Substitutions in an antibody Fv against an acyl carrier protein

The surface covered by this antibody Fv is a largely helical, glutamate-rich face of an acyl carrier protein from Planctomycetota, together with an adjoining loop. All structures and binding changes described here came from computational prediction, and none was measured.

Target: MASVLERVTEIVSEQLGVDKDKITPETSFVTDLGADSLDTVELVMELEEEFDINIPDDAAEKIQTVGQAVDFIEKGQGGE

Starting Fv: VH: QITLKESGPTLVKPTQTLTLTCTVSGFSLTNHRVHWIRQPPGKALEWLGVIWGDGRTYYNAAFMSRLTITKDNSKNQVVLTMNNMDPVDTATYYCARSASLSRFLGYWGQGTLVTVSS VL: DIQMTQSPSSLSASVGDRVTITCKASQDIKYYLAWYQQKPGKAPKLLIYDASTRYTGVPDRFSGSGYGTDFTFTISSLQPEDIATYFCQQARKRPRTFGQGTKLEIK

Predicted structure:
Amino acid sequence: MASVLERVTEIVSEQLGVDKDKITPETSFVTDLGADSLDTVELVMELEEEFDINIPDDAAEKIQTVGQAVDFIEKGQGGE
Amino acid sequence: QITLKESGPTLVKPTQTLTLTCTVSGFSLTNHRVHWIRQPPGKALEWLGVIWGDGRTYYNAAFMSRLTITKDNSKNQVVLTMNNMDPVDTATYYCARSASLSRFLGYWGQGTLVTVSS
Amino acid sequence: DIQMTQSPSSLSASVGDRVTITCKASQDIKYYLAWYQQKPGKAPKLLIYDASTRYTGVPDRFSGSGYGTDFTFTISSLQPEDIATYFCQQARKRPRTFGQGTKLEIK
């Protein structure tokens, strides 16, 4: 079973057209990968689909790096 | 324990509107999407649509002109409304939720057969 | 829409046999594929998700493999309780689509 980090990395790579090898938890969508506002909206929608969760707008604004996305997803799933 | 249960009429006349209610337990509708799927007798499953925790919806284009999904988070209810029913809409209707950390449907209601007939 | 084509449409096998069912997607779906078991009058049960991951409580005789467009579902040693119809489903793109199923019988 792929980890949350691996699955988020795959989605980011596909949506933004970036090699998975260049993506780390510290990678910023905007500053490191050049995502614009439409890219980030679409990325959030794909994460919601992948993990069957809801990411409210105020949480989406705080998710700026891959690691922050992973942390939100793991925390939202109850973490057991 | 996570459960979903469909309720509503089992017989509907052509042109009438179908309303089905999915009552959920063991999880919050604010945190999880609920899907509607149907299965005509002897045929493949057809995905109808989904409602997110915040109320956004997405419908299969084949049904979107007739289909509305709504919910009441405090009542643990998701409602399917399908207008202008036809005998070809005869099917077992299911509501479902994904398995944890998955796109795929791990929790299904028992289903309710809806027959559309004069 | 992504079409999912299963083969065979029906299959008859003996208890203890190895059973293999295939599913082909009309477009690349990576690993976004699940296998369900459905018995008459019952809702589908999720067996395999993400192409190869067994769902909780599913016996280890059930397995899946594949990536892209070609997927395989295997029952390593068929048991009497495995009589059912088996469906694949993709969830890479909306609408989610299902295979037409493989009806498995014991001979």

Numbering is sequential along each chain; binder residues are marked VH or VL, and unmarked residues are the target's. At the start, VH Arg33, Arg56 and Arg103 formed salt bridges along the acidic stretch from Glu46 to Asp52. VL Arg94 and Arg96 paired with Glu49, while VL Lys30 and Arg92 reached Glu14. This design was the first reference, and each trial was built on and compared with the reference of the time.

1. Changing VH arginine 103 to tyrosine, in CDR-H3, was computed to be strongly unfavorable. The arginine had bridged to Glu46 and Glu50 and lain against Glu49 and Glu50, whereas the variant could not be placed reliably. A neutral ring was probably a poor replacement for a cation among these carboxylates.

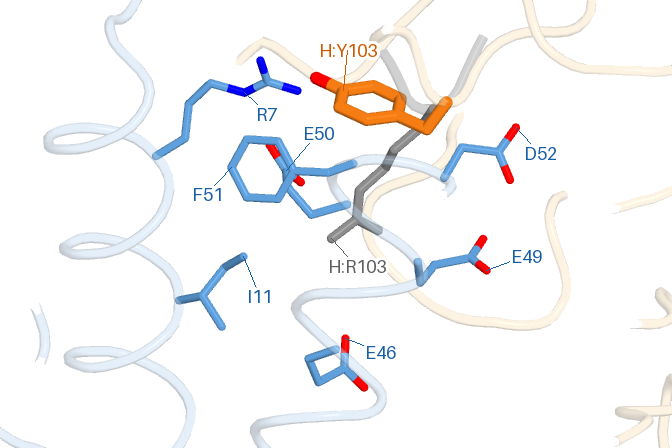
VH arginine 103 to tyrosine near Glu46, Glu49 and Glu50, with the old side chain gray, the new one orange and target residues blue. Throughout, dashed lines are the polar contacts of just the one model drawn; only those that persist from model to model count as bonds in the text.

2. This trial combined VH serine 98 to arginine, serine 100 to lysine and leucine 101 to phenylalanine with VL tyrosine 31 to arginine. Predicted affinity was much lower. The three CDR-H3 residues had contacted Asp52, Gln77 and Arg7, while the CDR-L1 tyrosine had only grazed Glu10 and Glu50. No dependable pose emerged to single out a cause, but extra positive charge was evidently no guarantee on this acidic surface.

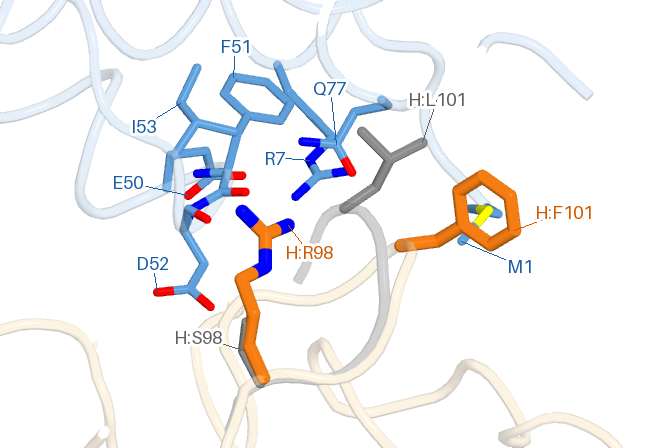
VH leucine 101 to phenylalanine and serine 98 to arginine, overlaid on the earlier pose near Phe51, Asp52 and Gln77.

3. The substitution of VH serine 102 to lysine was expected to reduce affinity. This CDR-H3 serine had lightly touched Arg7, Glu50, Phe51 and Asp52, and the variant's binding position was uncertain. Crowding or repulsion from Arg7 may have outweighed attraction to the nearby acids.

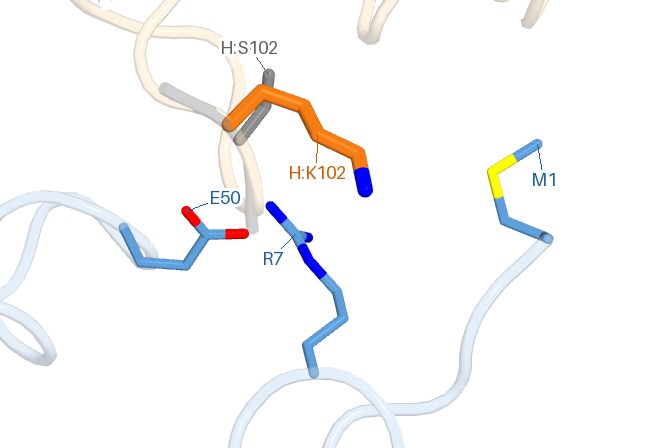
VH serine 102 to lysine, with Met1, Arg7 and Glu50.

4. VH aspartate 54 to lysine and leucine 101 to isoleucine were tried with VL tyrosine 32 to phenylalanine and aspartate 50 to arginine. The predicted effect was strongly negative. In CDR-H2, VH Asp54 had sat near the like-charged Glu48, so reversing its charge looked chemically reasonable. VH Leu101 had rested on Gln77, and the two VL residues had made little or no contact. Without a credible modelled complex, the loss remained unexplained.

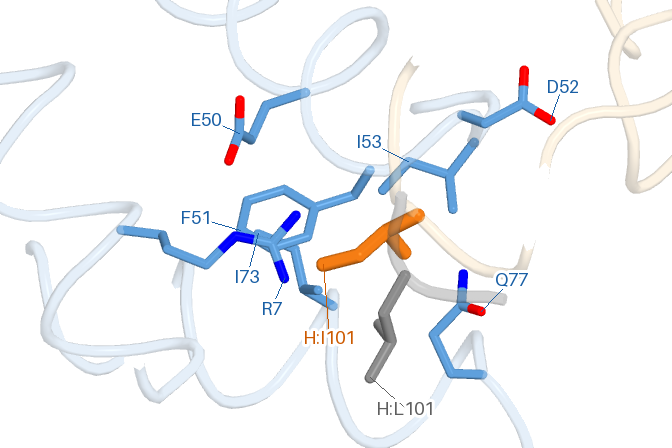
VH leucine 101 to isoleucine, overlaid on the earlier pose near Arg7, Phe51 and Gln77.

5. Changing VH leucine 101 to methionine was expected to enhance affinity, and this variant became the reference. The backbone hydrogen bond to Arg7 and the packing against Gln77 survived, and the side chain now also reached Phe51. The longer, unbranched methionine probably fitted this nonpolar spot more closely. Elsewhere, VH His32 gained contact with Glu80.

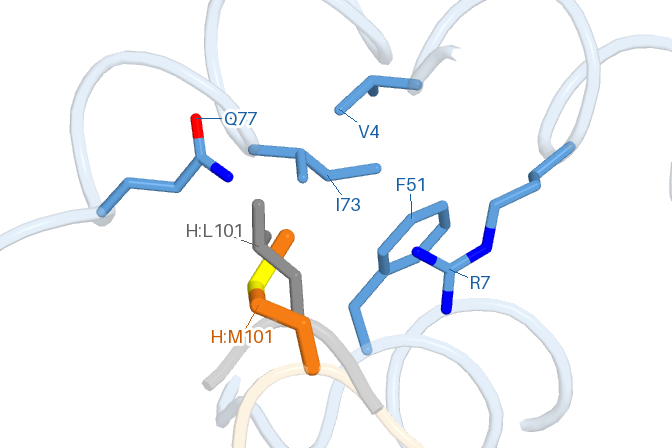
VH leucine 101 to methionine, with Arg7, Phe51, Ile73 and Gln77.

6. With VH serine 98 to asparagine, predicted affinity was higher, and the substitution was carried forward. Both side chains lay against Asp52. VH Arg33 gained packing on that aspartate, while VH His32 lost its hydrogen bond to Asp52 and its contact with Glu80. An amide is a reasonable neighbor for a carboxylate, but these mixed changes did not clearly explain the gain.

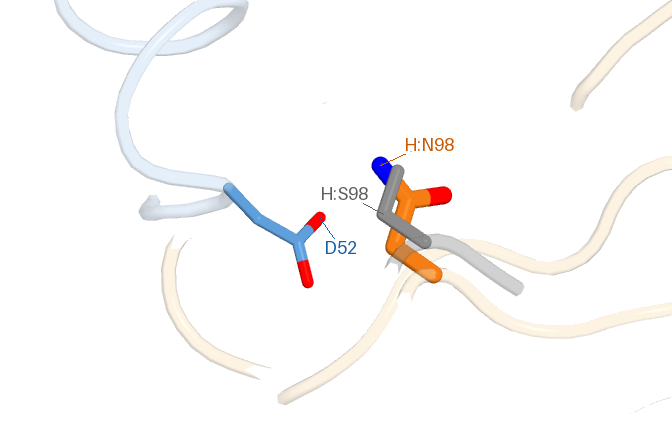
VH serine 98 to asparagine beside Asp52.

7. VH arginine 33 to histidine and aspartate 54 to asparagine, together with VL arginine 92 to phenylalanine and arginine 94 to phenylalanine, were computed to be highly unfavorable. In CDR-H1, salt bridges to Glu49 and Asp52 gave way to hydrogen bonds with the backbone of Glu48 and Ile53. The CDR-L3 phenylalanines touched Glu14 and Glu49 but could not pair with their charges, and VH Asn54 made only faint contact. Losing several salt bridges at once plausibly outweighed a new one from VH Arg97 to Asp52.

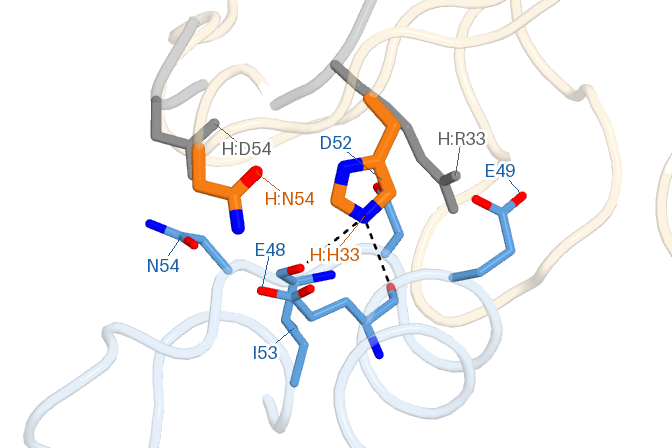
VH arginine 33 to histidine and aspartate 54 to asparagine, with Glu48, Glu49, Asp52 and Asn54.

8. This trial joined VH asparagine 31 to glutamate, asparagine 98 to lysine and methionine 101 to glycine with VL lysine 93 to serine. The set was expected to hurt binding greatly. It removed the methionine side chain from Phe51 and Gln77 and replaced a neighbor of Asp52, whereas VH Asn31 and VL Lys93 had lacked stable contacts. The variant had no well-defined pose, and the individual effects could not be separated.

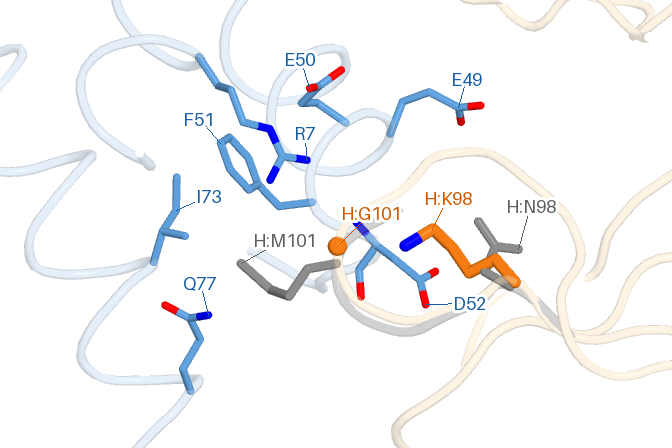
VH methionine 101 to glycine and asparagine 98 to lysine, overlaid on the earlier pose near Phe51, Asp52 and Gln77.

9. VH histidine 32 to arginine, tryptophan 52 to arginine and leucine 105 to phenylalanine were tried with VL arginine 94 to tyrosine. The predicted effect was positive, and all four entered the reference. In CDR-H1, where histidine had only brushed Asp52, VH Arg32 packed against it and bridged to Glu80. In CDR-H2, VH Arg52 turned a packing contact with Glu48 into a salt bridge. VL Tyr94 held Glu49 through a hydrogen bond and packing instead of an ion pair, and VH Phe105, like the leucine, made no lasting contact. VH Arg97 also paired with Glu80, and VH Asn98 hydrogen-bonded to Asp52, although VH Arg33 lost some contacts. Better charge pairing was a likely reason, but this trial could not apportion the credit.

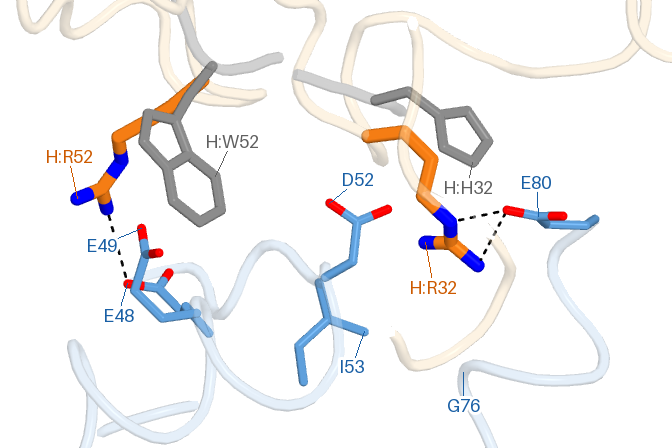
VH histidine 32 to arginine and tryptophan 52 to arginine, with Glu48, Asp52 and Glu80.

10. For VL lysine 93 to serine alone, predicted affinity was far lower. The CDR-L3 lysine had no consistent partner on the target, yet the variant adopted a different pose, with the serine against Leu38. The lysine may have mattered through overall charge or loop shape, since no direct contact accounted for its value.

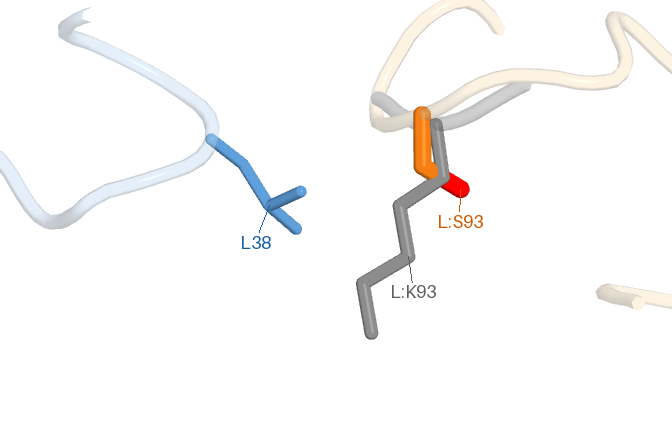
VL lysine 93 to serine near Leu38, with the old binder overlaid on the new pose.

11. Changing VH serine 100 to tyrosine left predicted affinity about the same, and the reference was retained. The serine by now had no steady contact, while the tyrosine hydrogen-bonded to Gln77 and lay against it. This gain may have been offset by the loss of the VH Thr30 backbone bond to Asn54 and of VH Arg32 packing on Asp52.

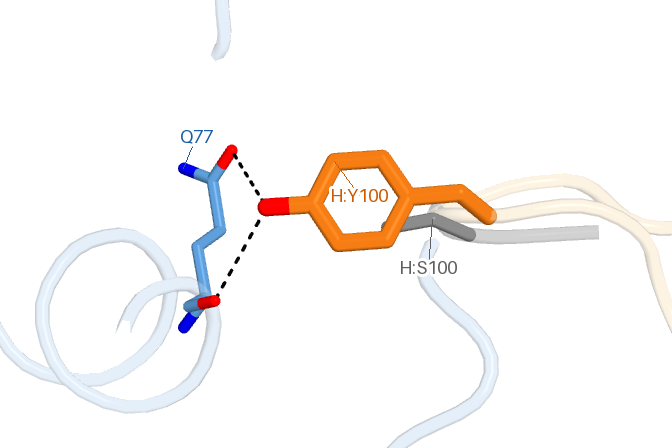
VH serine 100 to tyrosine beside Gln77.

12. On its own, VH methionine 101 to glycine was expected to reduce affinity sharply. Packing against Phe51 and Gln77 disappeared, and the backbone hydrogen bond switched from Arg7 to Asp52. Glycine offers no side chain and loosens a loop, so the result suggested that methionine helped seat CDR-H3.

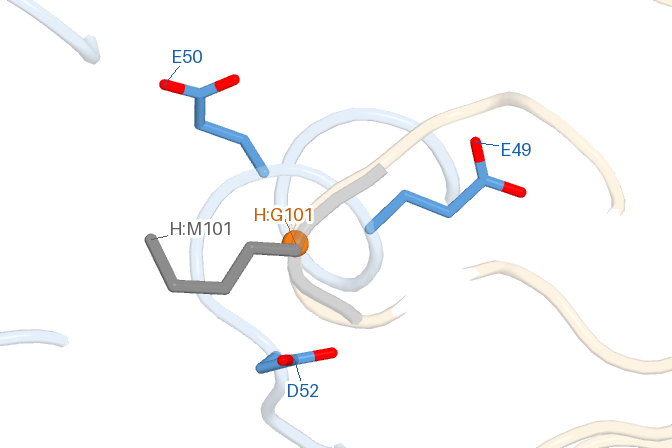
VH methionine 101 to glycine near Glu49, Glu50 and Asp52, with the old binder overlaid on the new pose.

13. Four VH substitutions, arginine 52 to alanine, serine 100 to isoleucine, serine 102 to phenylalanine and arginine 103 to phenylalanine, were together computed to be very unfavorable. They removed the side chains bridging to Glu46, Glu48 and Glu50, and no trustworthy pose resulted. Exchanging charge for nonpolar surface probably suited this patch badly, in keeping with trial 1.

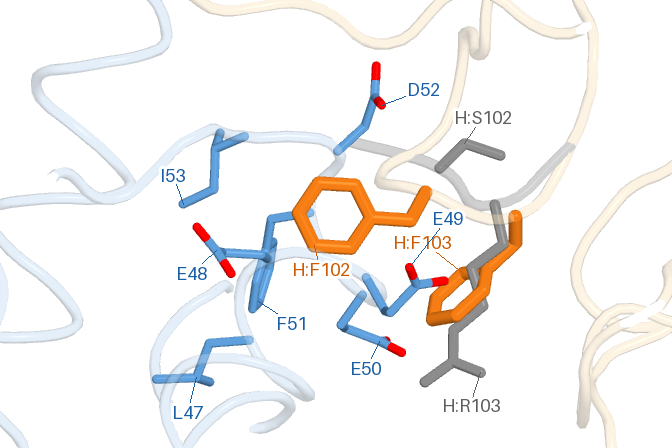
VH serine 102 to phenylalanine and arginine 103 to phenylalanine, overlaid on the earlier pose near Glu49, Glu50 and Phe51.

14. Reverting VH arginine 52 to tryptophan was expected to hurt binding. The salt bridge to Glu48 vanished, the tryptophan found no stable contact, and VH Arg32 no longer packed against Asp52 or Glu80. This isolated one substitution from trial 9 and supported a contribution from VH Arg52, probably through its charge.

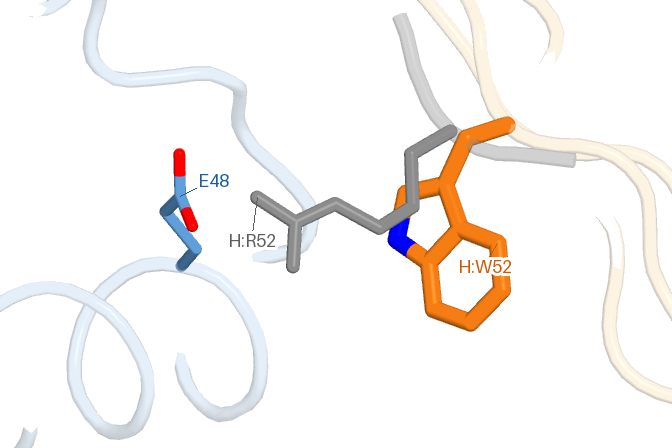
VH arginine 52 to tryptophan, with Glu48.

15. The substitution of VH asparagine 31 to serine was computed to be roughly neutral and was not kept. Both residues only skimmed Asp52, Ile53 and Asn54, with the serine also approaching Glu80. This peripheral CDR-H1 position seemed to accept either small polar side chain.

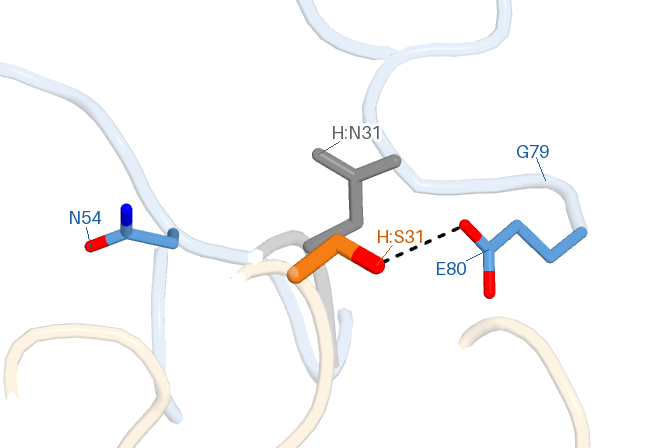
VH asparagine 31 to serine, with Asn54, Gly79 and Glu80.

16. For VH asparagine 98 to arginine, the predicted effect was strongly negative. The arginine gave up the hydrogen bond to Asp52 but formed a salt bridge with Glu49 and bonds to the backbone of Glu49 and Glu50. Meanwhile, VH Arg103 and VL Tyr32 lost their packing on Glu50, as did VH Arg32 on Asp52. The long side chain may have won its contacts by displacing its neighbors.

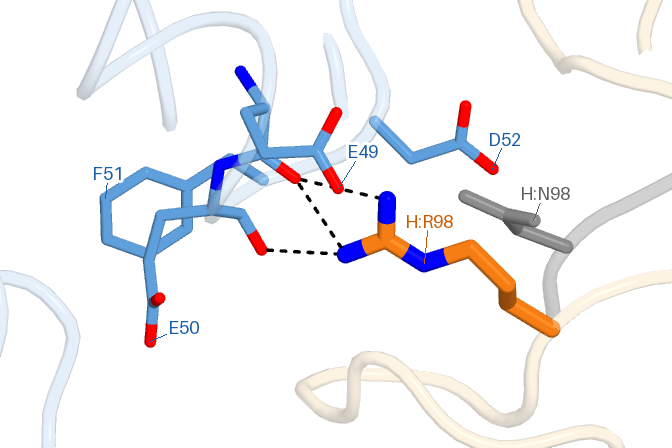
VH asparagine 98 to arginine, with Glu49, Glu50, Phe51 and Asp52.

The best design overall was the reference established in trial 9, which differed from the start by VH Arg32, Arg52, Asn98, Met101 and Phe105 and by VL Tyr94. Its predicted affinity was much higher than that of the starting Fv, although confidence in the modelled interface was only moderate.

Final Fv: VH: QITLKESGPTLVKPTQTLTLTCTVSGFSLTNRRVHWIRQPPGKALEWLGVIRGDGRTYYNAAFMSRLTITKDNSKNQVVLTMNNMDPVDTATYYCARNASMSRFFGYWGQGTLVTVSS VL: DIQMTQSPSSLSASVGDRVTITCKASQDIKYYLAWYQQKPGKAPKLLIYDASTRYTGVPDRFSGSGYGTDFTFTISSLQPEDIATYFCQQARKYPRTFGQGTKLEIK

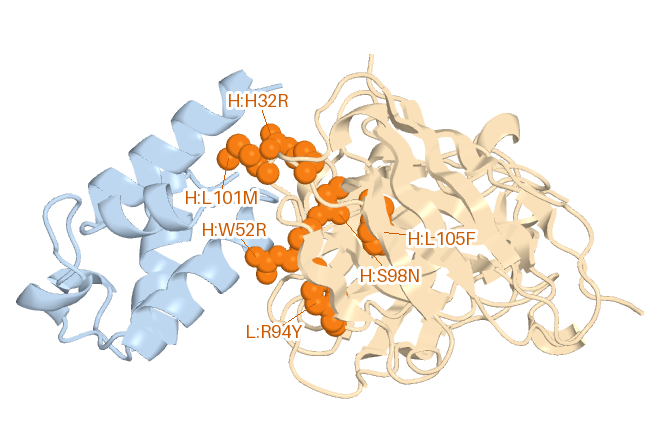
The whole final complex, with the target pale blue, the binder pale orange and side chains that differ from the start as orange spheres.

Against this target, the predictions favored arginines placed opposite particular carboxylates. Single substitutions supported VH Arg103 at Glu46 and Glu50, and VH Arg52 at Glu48. The final model also paired VH Arg33 with Glu49 and Asp52, VH Arg32 and VH Arg97 with Glu80, VL Arg96 with Glu49, and VL Lys30 with Glu14, while VL Tyr32 and VL Tyr94 hydrogen-bonded to Glu50 and Glu49, respectively. Within CDR-H3, the preferred residues were a flexible, nonpolar methionine at VH 101 against Phe51 and Gln77, a compact amide at VH 98 beside Asp52, and a small serine at VH 102. The predictions argued against long cations at VH 98 or 102, glycine at VH 101, trading several salt bridges for nonpolar contacts, and shortening VL Lys93 to serine, even though that lysine had no steady contact of its own.